# A helical minibinder on the surface of CycY

The starting design is a minibinder of 75 residues that lays its second and third helices against CycY, a thiol:disulfide interchange protein from Bradyrhizobium diazoefficiens. All structures and outcomes described here are computed predictions, plausible but untested by experiment.

Target sequence: GDPSRIPSALIGRPAPQTALPPLEGLQADNVQVPGLDPAAFKGKVSLVNVWASWCVPCHDEAPLLTELGKDKRFQLVGINYKDAADNARRFLGRYGNPFGRVGVDANGRASIEWGVYGVPETFVVGREGTIVYKLVGPITPDNLRSVLLPQMEKALK

Starting binder sequence: NPEEDKPLNEKELDKLMEEFRKIVSKYPEMKDFHENQLEMLKDHLLYLIRKGIKVTKKNSKELFKEVFGQYIDIN

The two are predicted to dock like this:
């Protein structure tokens, strides 16, 4: 990489170890969807998506995340950035909740730890809990096929 | 340009963020999203400044382009 760039990506580093509380009232099969637990990355290839209901391109990518949530090879984890809980629940209700875990980043500090400076951003976290890829901006049909899915599949091996 | 590579202080960052705001103001239909997104960018850059990580006009503009350049015309 360019040494003059801001060190904002954690590629090759363990995912941040800060746990995040759940989005209260978000249920799957009548069970509260759990918050973000960094220990839950071990043994799984995870997509960590940082989003907010007020984020216009987050709405654009949501159907693709819903489809990705059907692929059980991967764990999908949401970080809900500085949002109103009712609005966040409504967002996930509208598109379907693709996330097995949703952590609330009410003050934005976890997003700073993840090196996030805009929403949406999506991380691929490998089985060892290491960040292996970061996508800035929304998932699109093109970058899902050309970049994101290949990175996720590479992390499975 | 060597002036673009000088470390910013918090006051200079505020001035740069106003330049970014002028650019996004051309899209008033996205005002709520842009204001929140700029606040997120500012919070991150401010955190880096306070940690002593070099933040410049050049690398701040690169981040702005990375975050916003996919959605709006920033030229």
């Amino acid at each position: 990489g360019d040494p003059s760039r801001i060190p904002s990506a954690l590629i090759g580093r363990p995912a941040p170890q800060t746990a995040l509380p759940p989005l209260e009232g978000l249920q799957a099969d009548n069970v509260q969807v759990p918050g973000l637990d960094p220990a839950a990355f071990k043994g799984k290839v995870s997509l960590v998506n940082v989003w907010a209901s007020w984020c216009v391109p987050c709405h654009d990518e949501a159907p693709l995340l819903t489809e990705l949530g059907k692929d059980k090879r991967f764990q999908l984890v949401g970080i809900n950035y500085k949002d109103a809980a009712d609005n966040a629940r409504r967002f996930l209700g509208r598109y379907g909740n693709p996330f097995g875990r949703v952590g609330v980043d009410a003050n934005g500090r976890a997003s700073i730890e993840w090196g996030v400076y805009g929403v949406p951003e999506t991380f691929v976290v490998g089985r060892e809990g290491t960040i292996v890829y970061k996508l800035v901006g929304p998932i699109t049909p093109d970058n899902l096929r050309s970049v994101l899915l290949p990175q996720m599949e590479k992390a499975l091996k | 340009n060597p002036e673009e590579d000088k470390p910013l202080n918090e006051k200079e960052l505020d001035k740069l963020m106003e330049e970014f705001r002028k650019i996004v103001s051309k899209y008033p239909e996205m005002k709520d999203f842009h204001e929140n997104q700029l606040e997120m960018l500012k919070d991150h850059l401010l955190y880096l400044i306070r940690k002593g990580i070099k933040v410049t006009k050049k690398n701040s503009k690169e981040l702005f382009k990375e975050v916003f350049g996919q959605y709006i015309d920033i030229n």

The site consists mostly of loops, centred on target residues G115 to V119. From binder helix 2, Q37 hydrogen-bonds to the backbone of target V119, M40 lies against target Y81 and V116 to V119, and H44 meets target G115 and Y117. From helix 3, L63, E66 and V67 gather around target Y117, with E66 hydrogen-bonded to it.

On one flank, binder F33 covers target W54 to P57. On the other, binder L48 and I53 touch target I6 and P7. Binder D43 forms a salt bridge with target K82.

## Helix 2 and the target's N-terminal loop

The first mutant, N36->K + H44->F, gives a predicted gain. Both binder positions keep their partners: target W54 for residue 36, and target G115 and Y117 for residue 44. Phenylalanine is less polar than histidine and may lie more comfortably against a glycine and a tyrosine ring, although this mutant cannot separate the two substitutions. Both are carried forward in the best design so far.

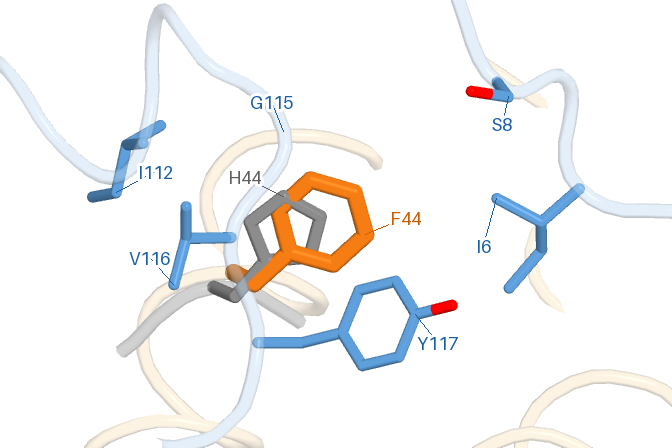
H44->F beside target I6, G115 and Y117, with the old side chain in gray, the new one in orange and target residues in blue. Dashes in these pictures mark polar contacts in a single prediction; the description keeps to bonds found in a majority of the models.

Computed binding stays level with N1->D + N59->S, and the pair is set aside. Binder residue 1 has no lasting contact in either form. Serine at 59 gives up a hydrogen bond to the backbone of target S4 but touches R5 and I6, while binder K58 approaches both target D2, an opposite charge, and R5, a like one. These changes may cancel.

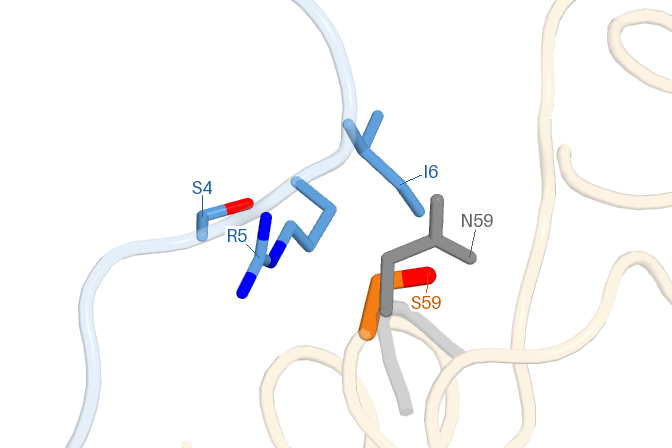
N59->S beside target S4, R5 and I6.

## The central loop and its rim

Q37->T + L63->V makes no clear difference to the model and is not kept. The short threonine loses the hydrogen bond to the backbone of target V119 and only grazes the site, while valine still reaches target I6 and Y117. That bond appears to be dispensable here.

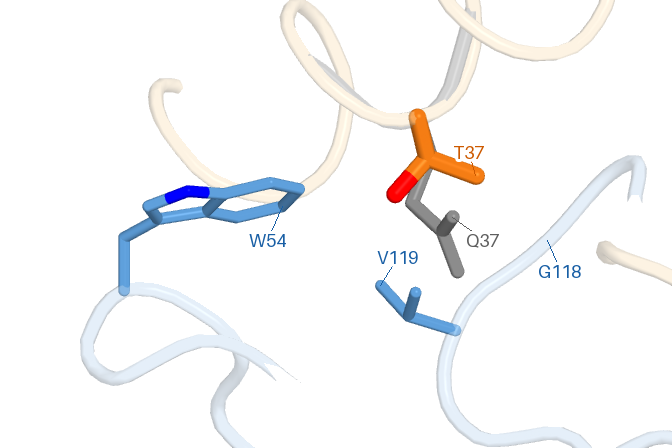
Q37->T with target W54, G118 and V119.

With E66->V + V67->F, the design is about as likely to bind as before, by the model, and neither substitution stays. Valine cannot hydrogen-bond to target Y117, but the new phenylalanine extends its position's reach to target V119, E121 and V136. Broader packing may pay for the lost polar contact.

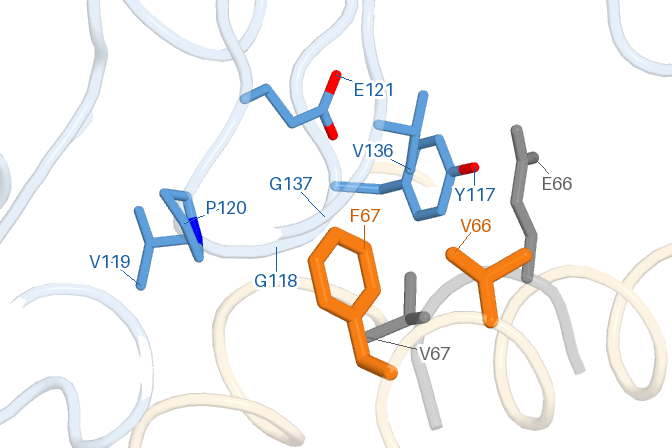
E66->V + V67->F facing target Y117 to E121 and V136.

Q37->M alone leaves predicted binding essentially unchanged, so glutamine remains. Methionine rests on target G118 and V119 without bonding to the backbone, which again suggests that the interface can manage without that bond.

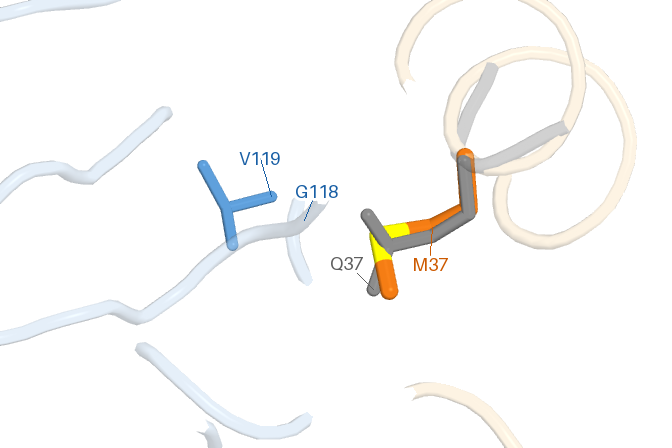
Q37->M against target G118 and V119.

The modelled interface holds steady under M17->L + I53->K, which is not adopted. Binder residue 17 makes no sustained contact, and lysine at 53 lets go of target P7. Binder L63 now touches that proline, perhaps making up the difference.

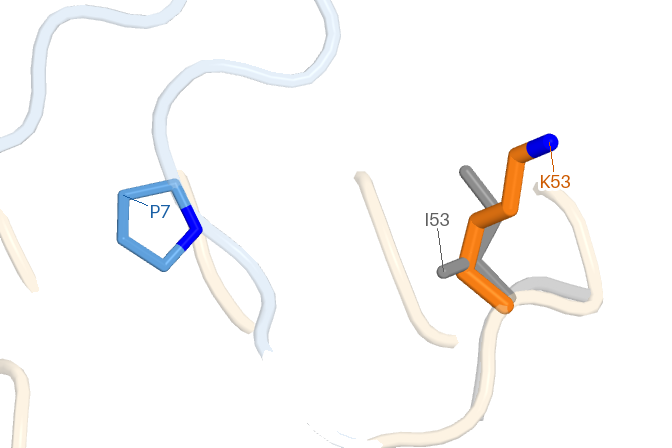
I53->K near target P7.

M40->W + Y71->L brings a large predicted loss and is discarded. Tryptophan abandons methionine's contacts with target V116 to V119 and lies against W54, Y81 and K82, hydrogen-bonding to Y81. Binder Q37, F44 and V67 also lose some contact with the central loop, as if the bulky ring disturbed the fit. Leucine at 71 no longer reaches target P57, so either substitution could be responsible.

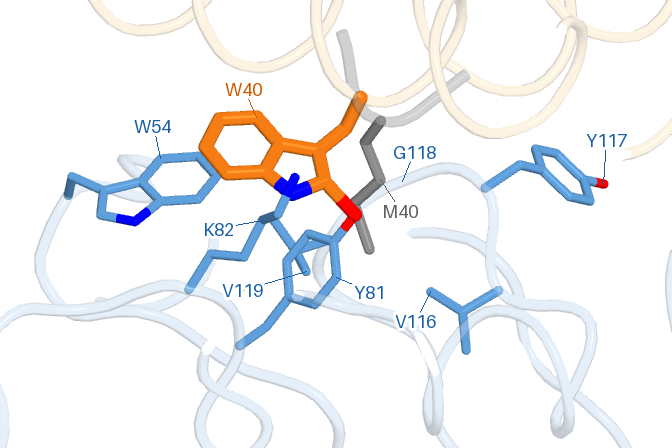
M40->W among target W54, Y81, K82 and V116 to V119.

Computed binding goes up slightly with Q37->N, which joins the best design so far. Asparagine keeps the hydrogen bond to the backbone of target V119 and the contact with G118, though it packs less against V119. One carbon shorter than glutamine, it may make the same bond with less flexibility to give up.

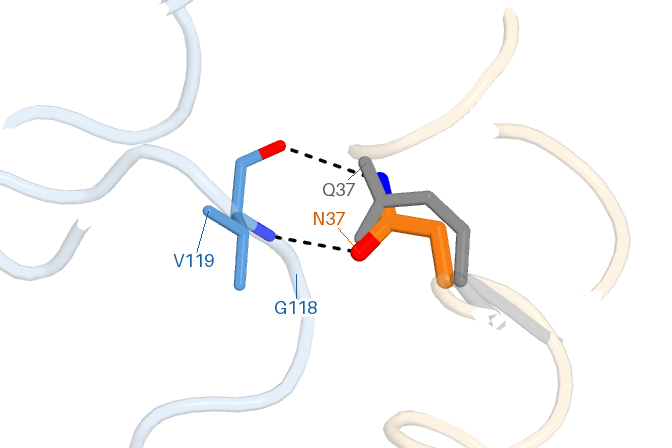
Q37->N next to target G118 and V119.

## Around target W54 and Y117

The modelled interface deteriorates sharply with K36->S + E66->W, and the mutant is dropped. Serine still touches target W54, but tryptophan at 66 keeps only target V136, losing both the hydrogen bond and the packing with Y117. Binder F44 and L48 also part from target I6. Uncompensated loss of contact with Y117 is a plausible cause, though the serine may contribute.

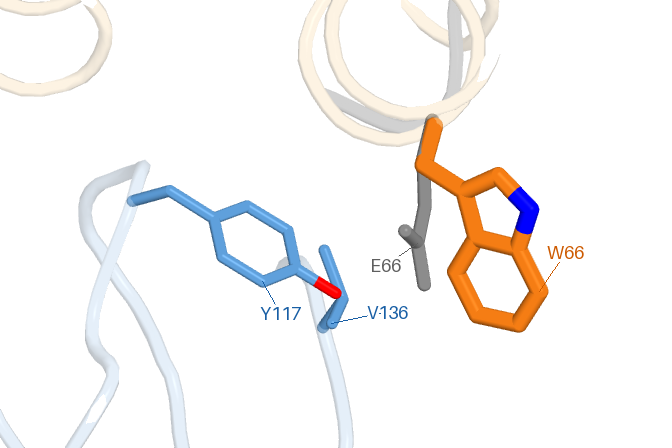
E66->W with target Y117 and V136.

K36->Y + N37->Y is predicted to weaken binding greatly and is not retained. The contact with target W54 and the bond to the V119 backbone survive, but residue 37 leaves target G118. Nearby, binder F33 loses target W54, and binder M30 loses target V56 and P57. Adjacent large rings may crowd this flank.

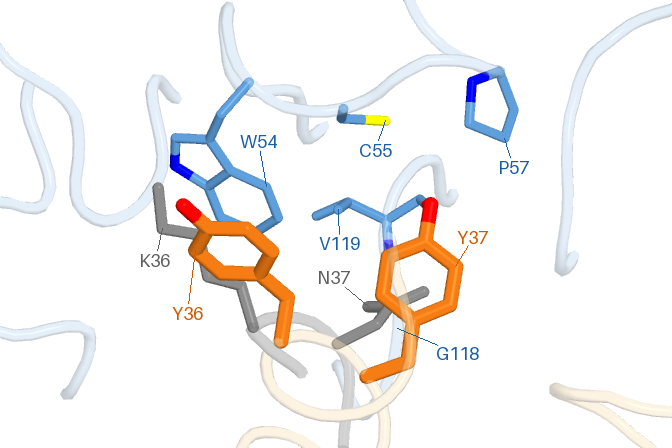
K36->Y + N37->Y near target W54, C55, P57, G118 and V119.

## The edges at target V136 and I112

Q70->P yields neither a predicted gain nor a loss, and is left out. Glutamine only brushes target V136 to P138, and proline makes no regular contact, so there seems to be little to lose.

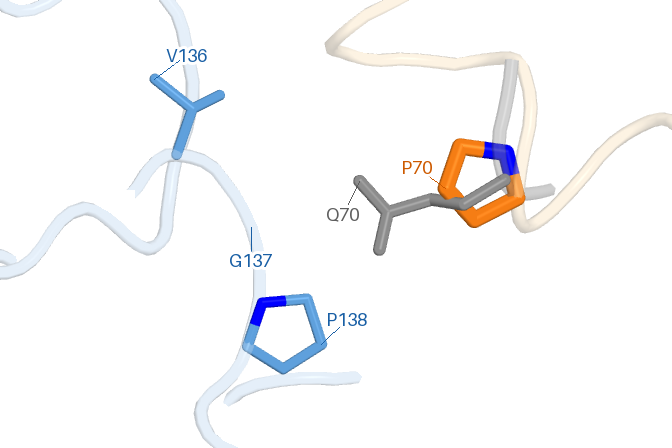
Q70->P beside target V136, G137 and P138.

For Y47->F + E62->H, computed binding scarcely moves, and the best design so far stands. Phenylalanine sits on target I112 as tyrosine does, suggesting that the hydroxyl is unnecessary. Binder residue 62 has no settled partner on the target before or after.

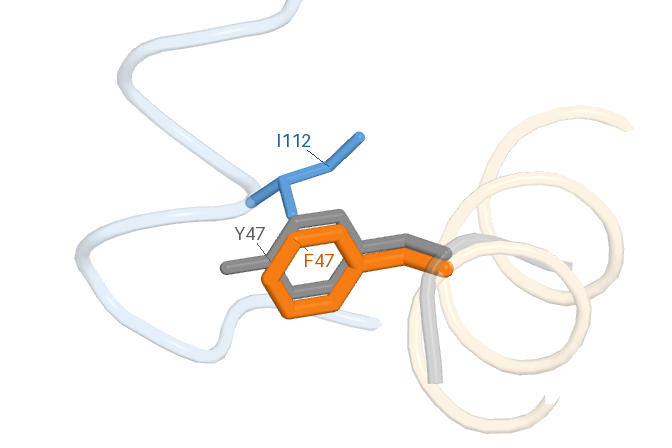
Y47->F against target I112.

Y47->F + E66->F is less likely to bind, by the model, and is rejected. Residue 47 keeps target I112 and adds I6, while phenylalanine at 66 touches target Y117 and V136 but cannot form glutamate's hydrogen bond. Since Y47->F is tolerated in the previous mutant, suspicion falls on position 66, where nonpolar contact alone seems a poor replacement.

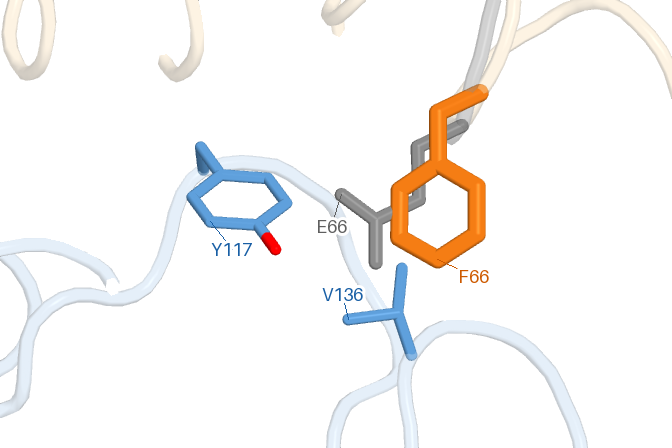
E66->F beside target Y117 and V136.

Computed binding goes down steeply with K36->Y + Y47->I, so neither is kept. The new side chains retain their respective target partners, W54 and I112, but binder D43 loses its salt bridge to target K82 and binder F33 loses target W54. Both mutants containing K36->Y fare badly, which points toward that tyrosine without isolating it.

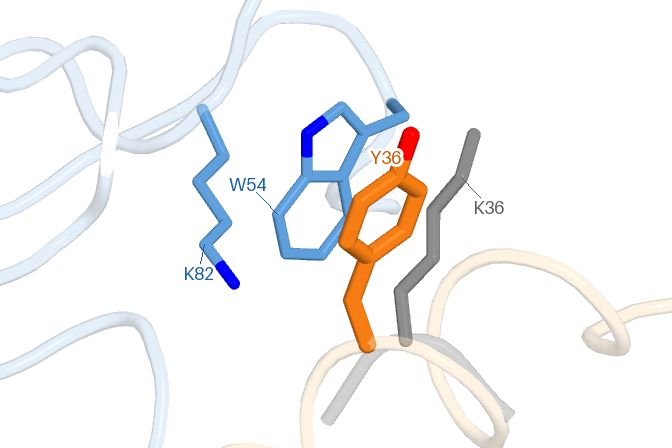
K36->Y with target W54 and K82.

## The face of helix 2

K36->R + F44->Y is predicted to bind about as well as the best design so far and does not replace it. Arginine lies on target W54 as lysine does. Tyrosine keeps target G115 and Y117 and trades contact with I6 for a hydrogen bond to the S8 backbone, apparently an even exchange.

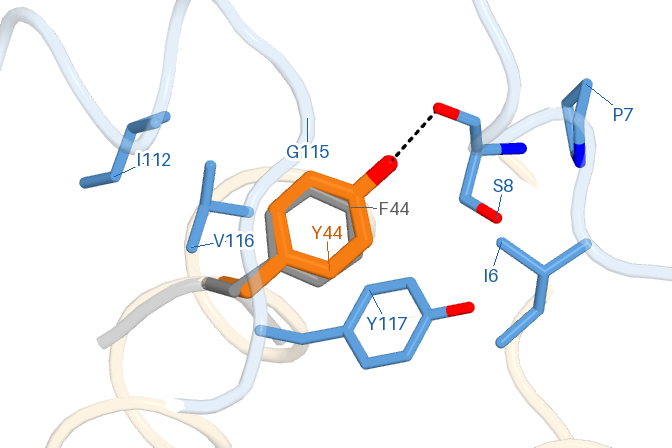
F44->Y among target I6, S8, G115 and Y117.

The model is similarly indifferent to K36->N + F44->Y, which is also passed over. Here the tyrosine bonds to the backbone of target P7, and asparagine still touches target W54. Restoring the original residue 36 at no evident cost hints that the first mutant's gain owes more to position 44.

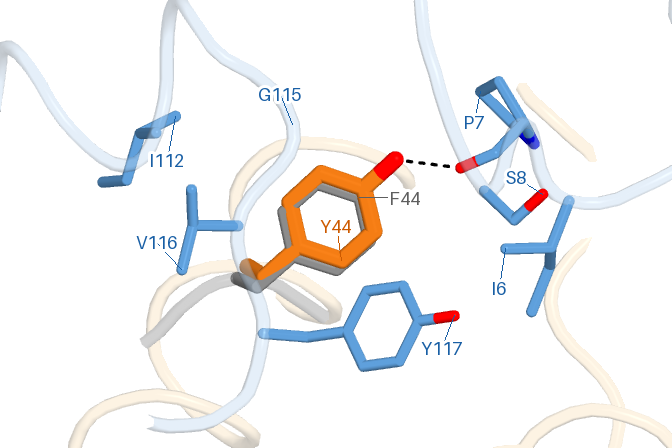
F44->Y with target P7, S8, G115 and Y117.

The modelled interface improves with M40->V + N59->S, and both substitutions are carried forward. Valine gives up target V116 but holds Y81 and Y117 to V119, while serine only skims target I6. A compact, less flexible side chain may fit the central loop more economically than methionine. N59->S appeared earlier in a neutral pair, so valine is the likelier source, though it is not tested alone.

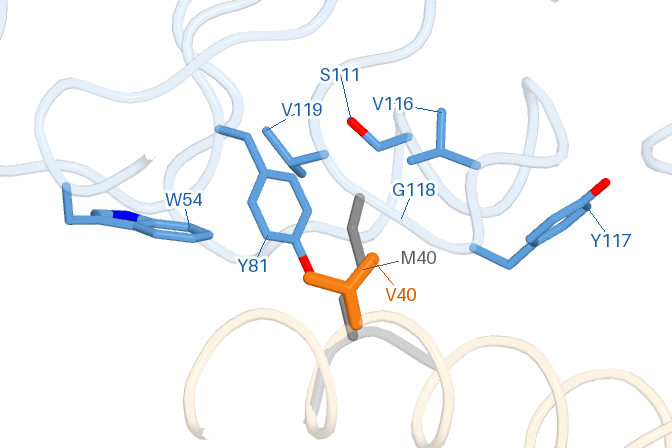
M40->V facing target Y81 and V116 to V119.

A predicted loss follows from K36->N + F44->H, a reversal of the first mutant that is not adopted. Asparagine keeps target W54, and histidine keeps target I6, G115 and Y117 but loses V116. Because K36->N is tolerated alongside tyrosine at 44, the smaller, more polar histidine ring is the probable cause.

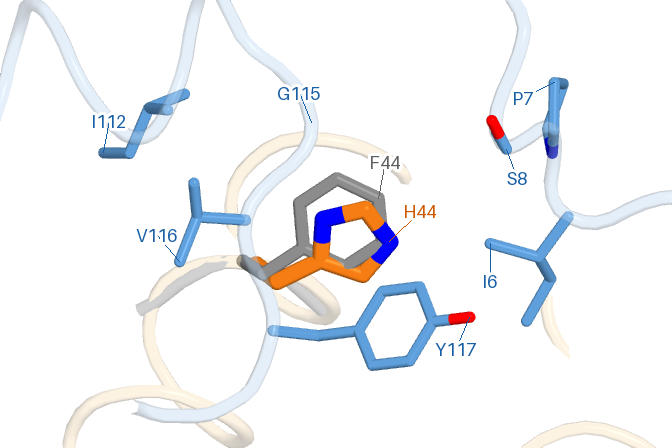
F44->H among target I6, G115, V116 and Y117.

Y47->H + Q70->P leaves computed binding much as it is and is not taken up. Histidine still meets target I112, and proline forfeits only glancing contact with target V136 to P138. Position 47 seems to accept histidine more readily than position 44 does.

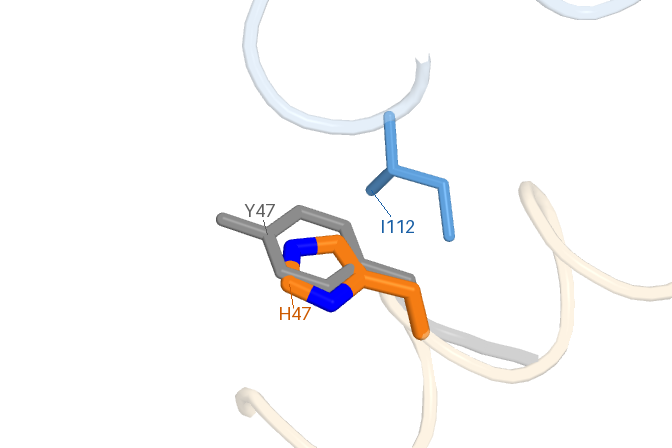
Y47->H next to target I112.

## The interface as a whole

The best design overall carries N36->K + Q37->N + M40->V + H44->F + N59->S. By the model it is far more likely to bind than the starting design, and its interface is predicted with confidence.

Final binder sequence: NPEEDKPLNEKELDKLMEEFRKIVSKYPEMKDFHEKNLEVLKDFLLYLIRKGIKVTKKSSKELFKEVFGQYIDIN

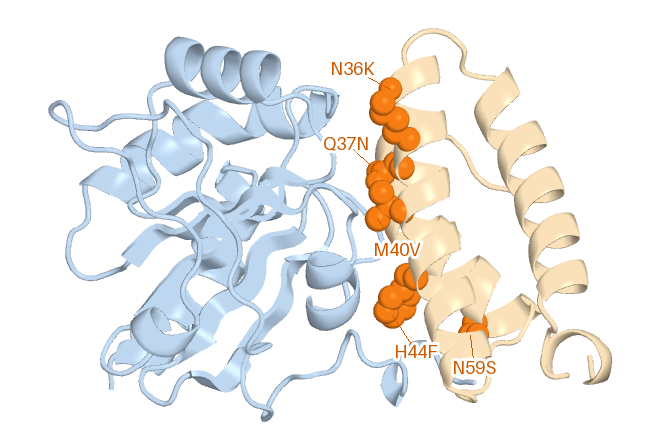
The final complex, with the target in pale blue, the binder in pale orange and side chains that differ from the start as orange spheres.

The predictions favor a binder that fits closely around target G115 to V119. On helix 2, this means a phenylalanine or tyrosine at 44, a compact nonpolar residue such as valine at 40 and, by a slight margin, an asparagine at 37 bonded to the target backbone. On helix 3, L63 and V67 enclose target Y117 while E66 hydrogen-bonds to it. Binder F33 on the target's W54 flank and binder D43 opposite target K82 remain in the final interface, although neither is tested by substitution.

The model tolerates lysine, arginine or asparagine at binder position 36, several aromatic rings at 47, and changes at the peripheral positions 53, 59 and 70. It disfavors mutants with tyrosine at 36 or 37, tryptophan at 40, or an aromatic residue in place of E66. These all come in pairs, so their partners K36->S, Y47->I and Y71->L also deserve caution. The largest predicted losses accompany added bulk and the loss of neighbouring contacts, so a new side chain is best judged by whether the rest of the interface stays seated.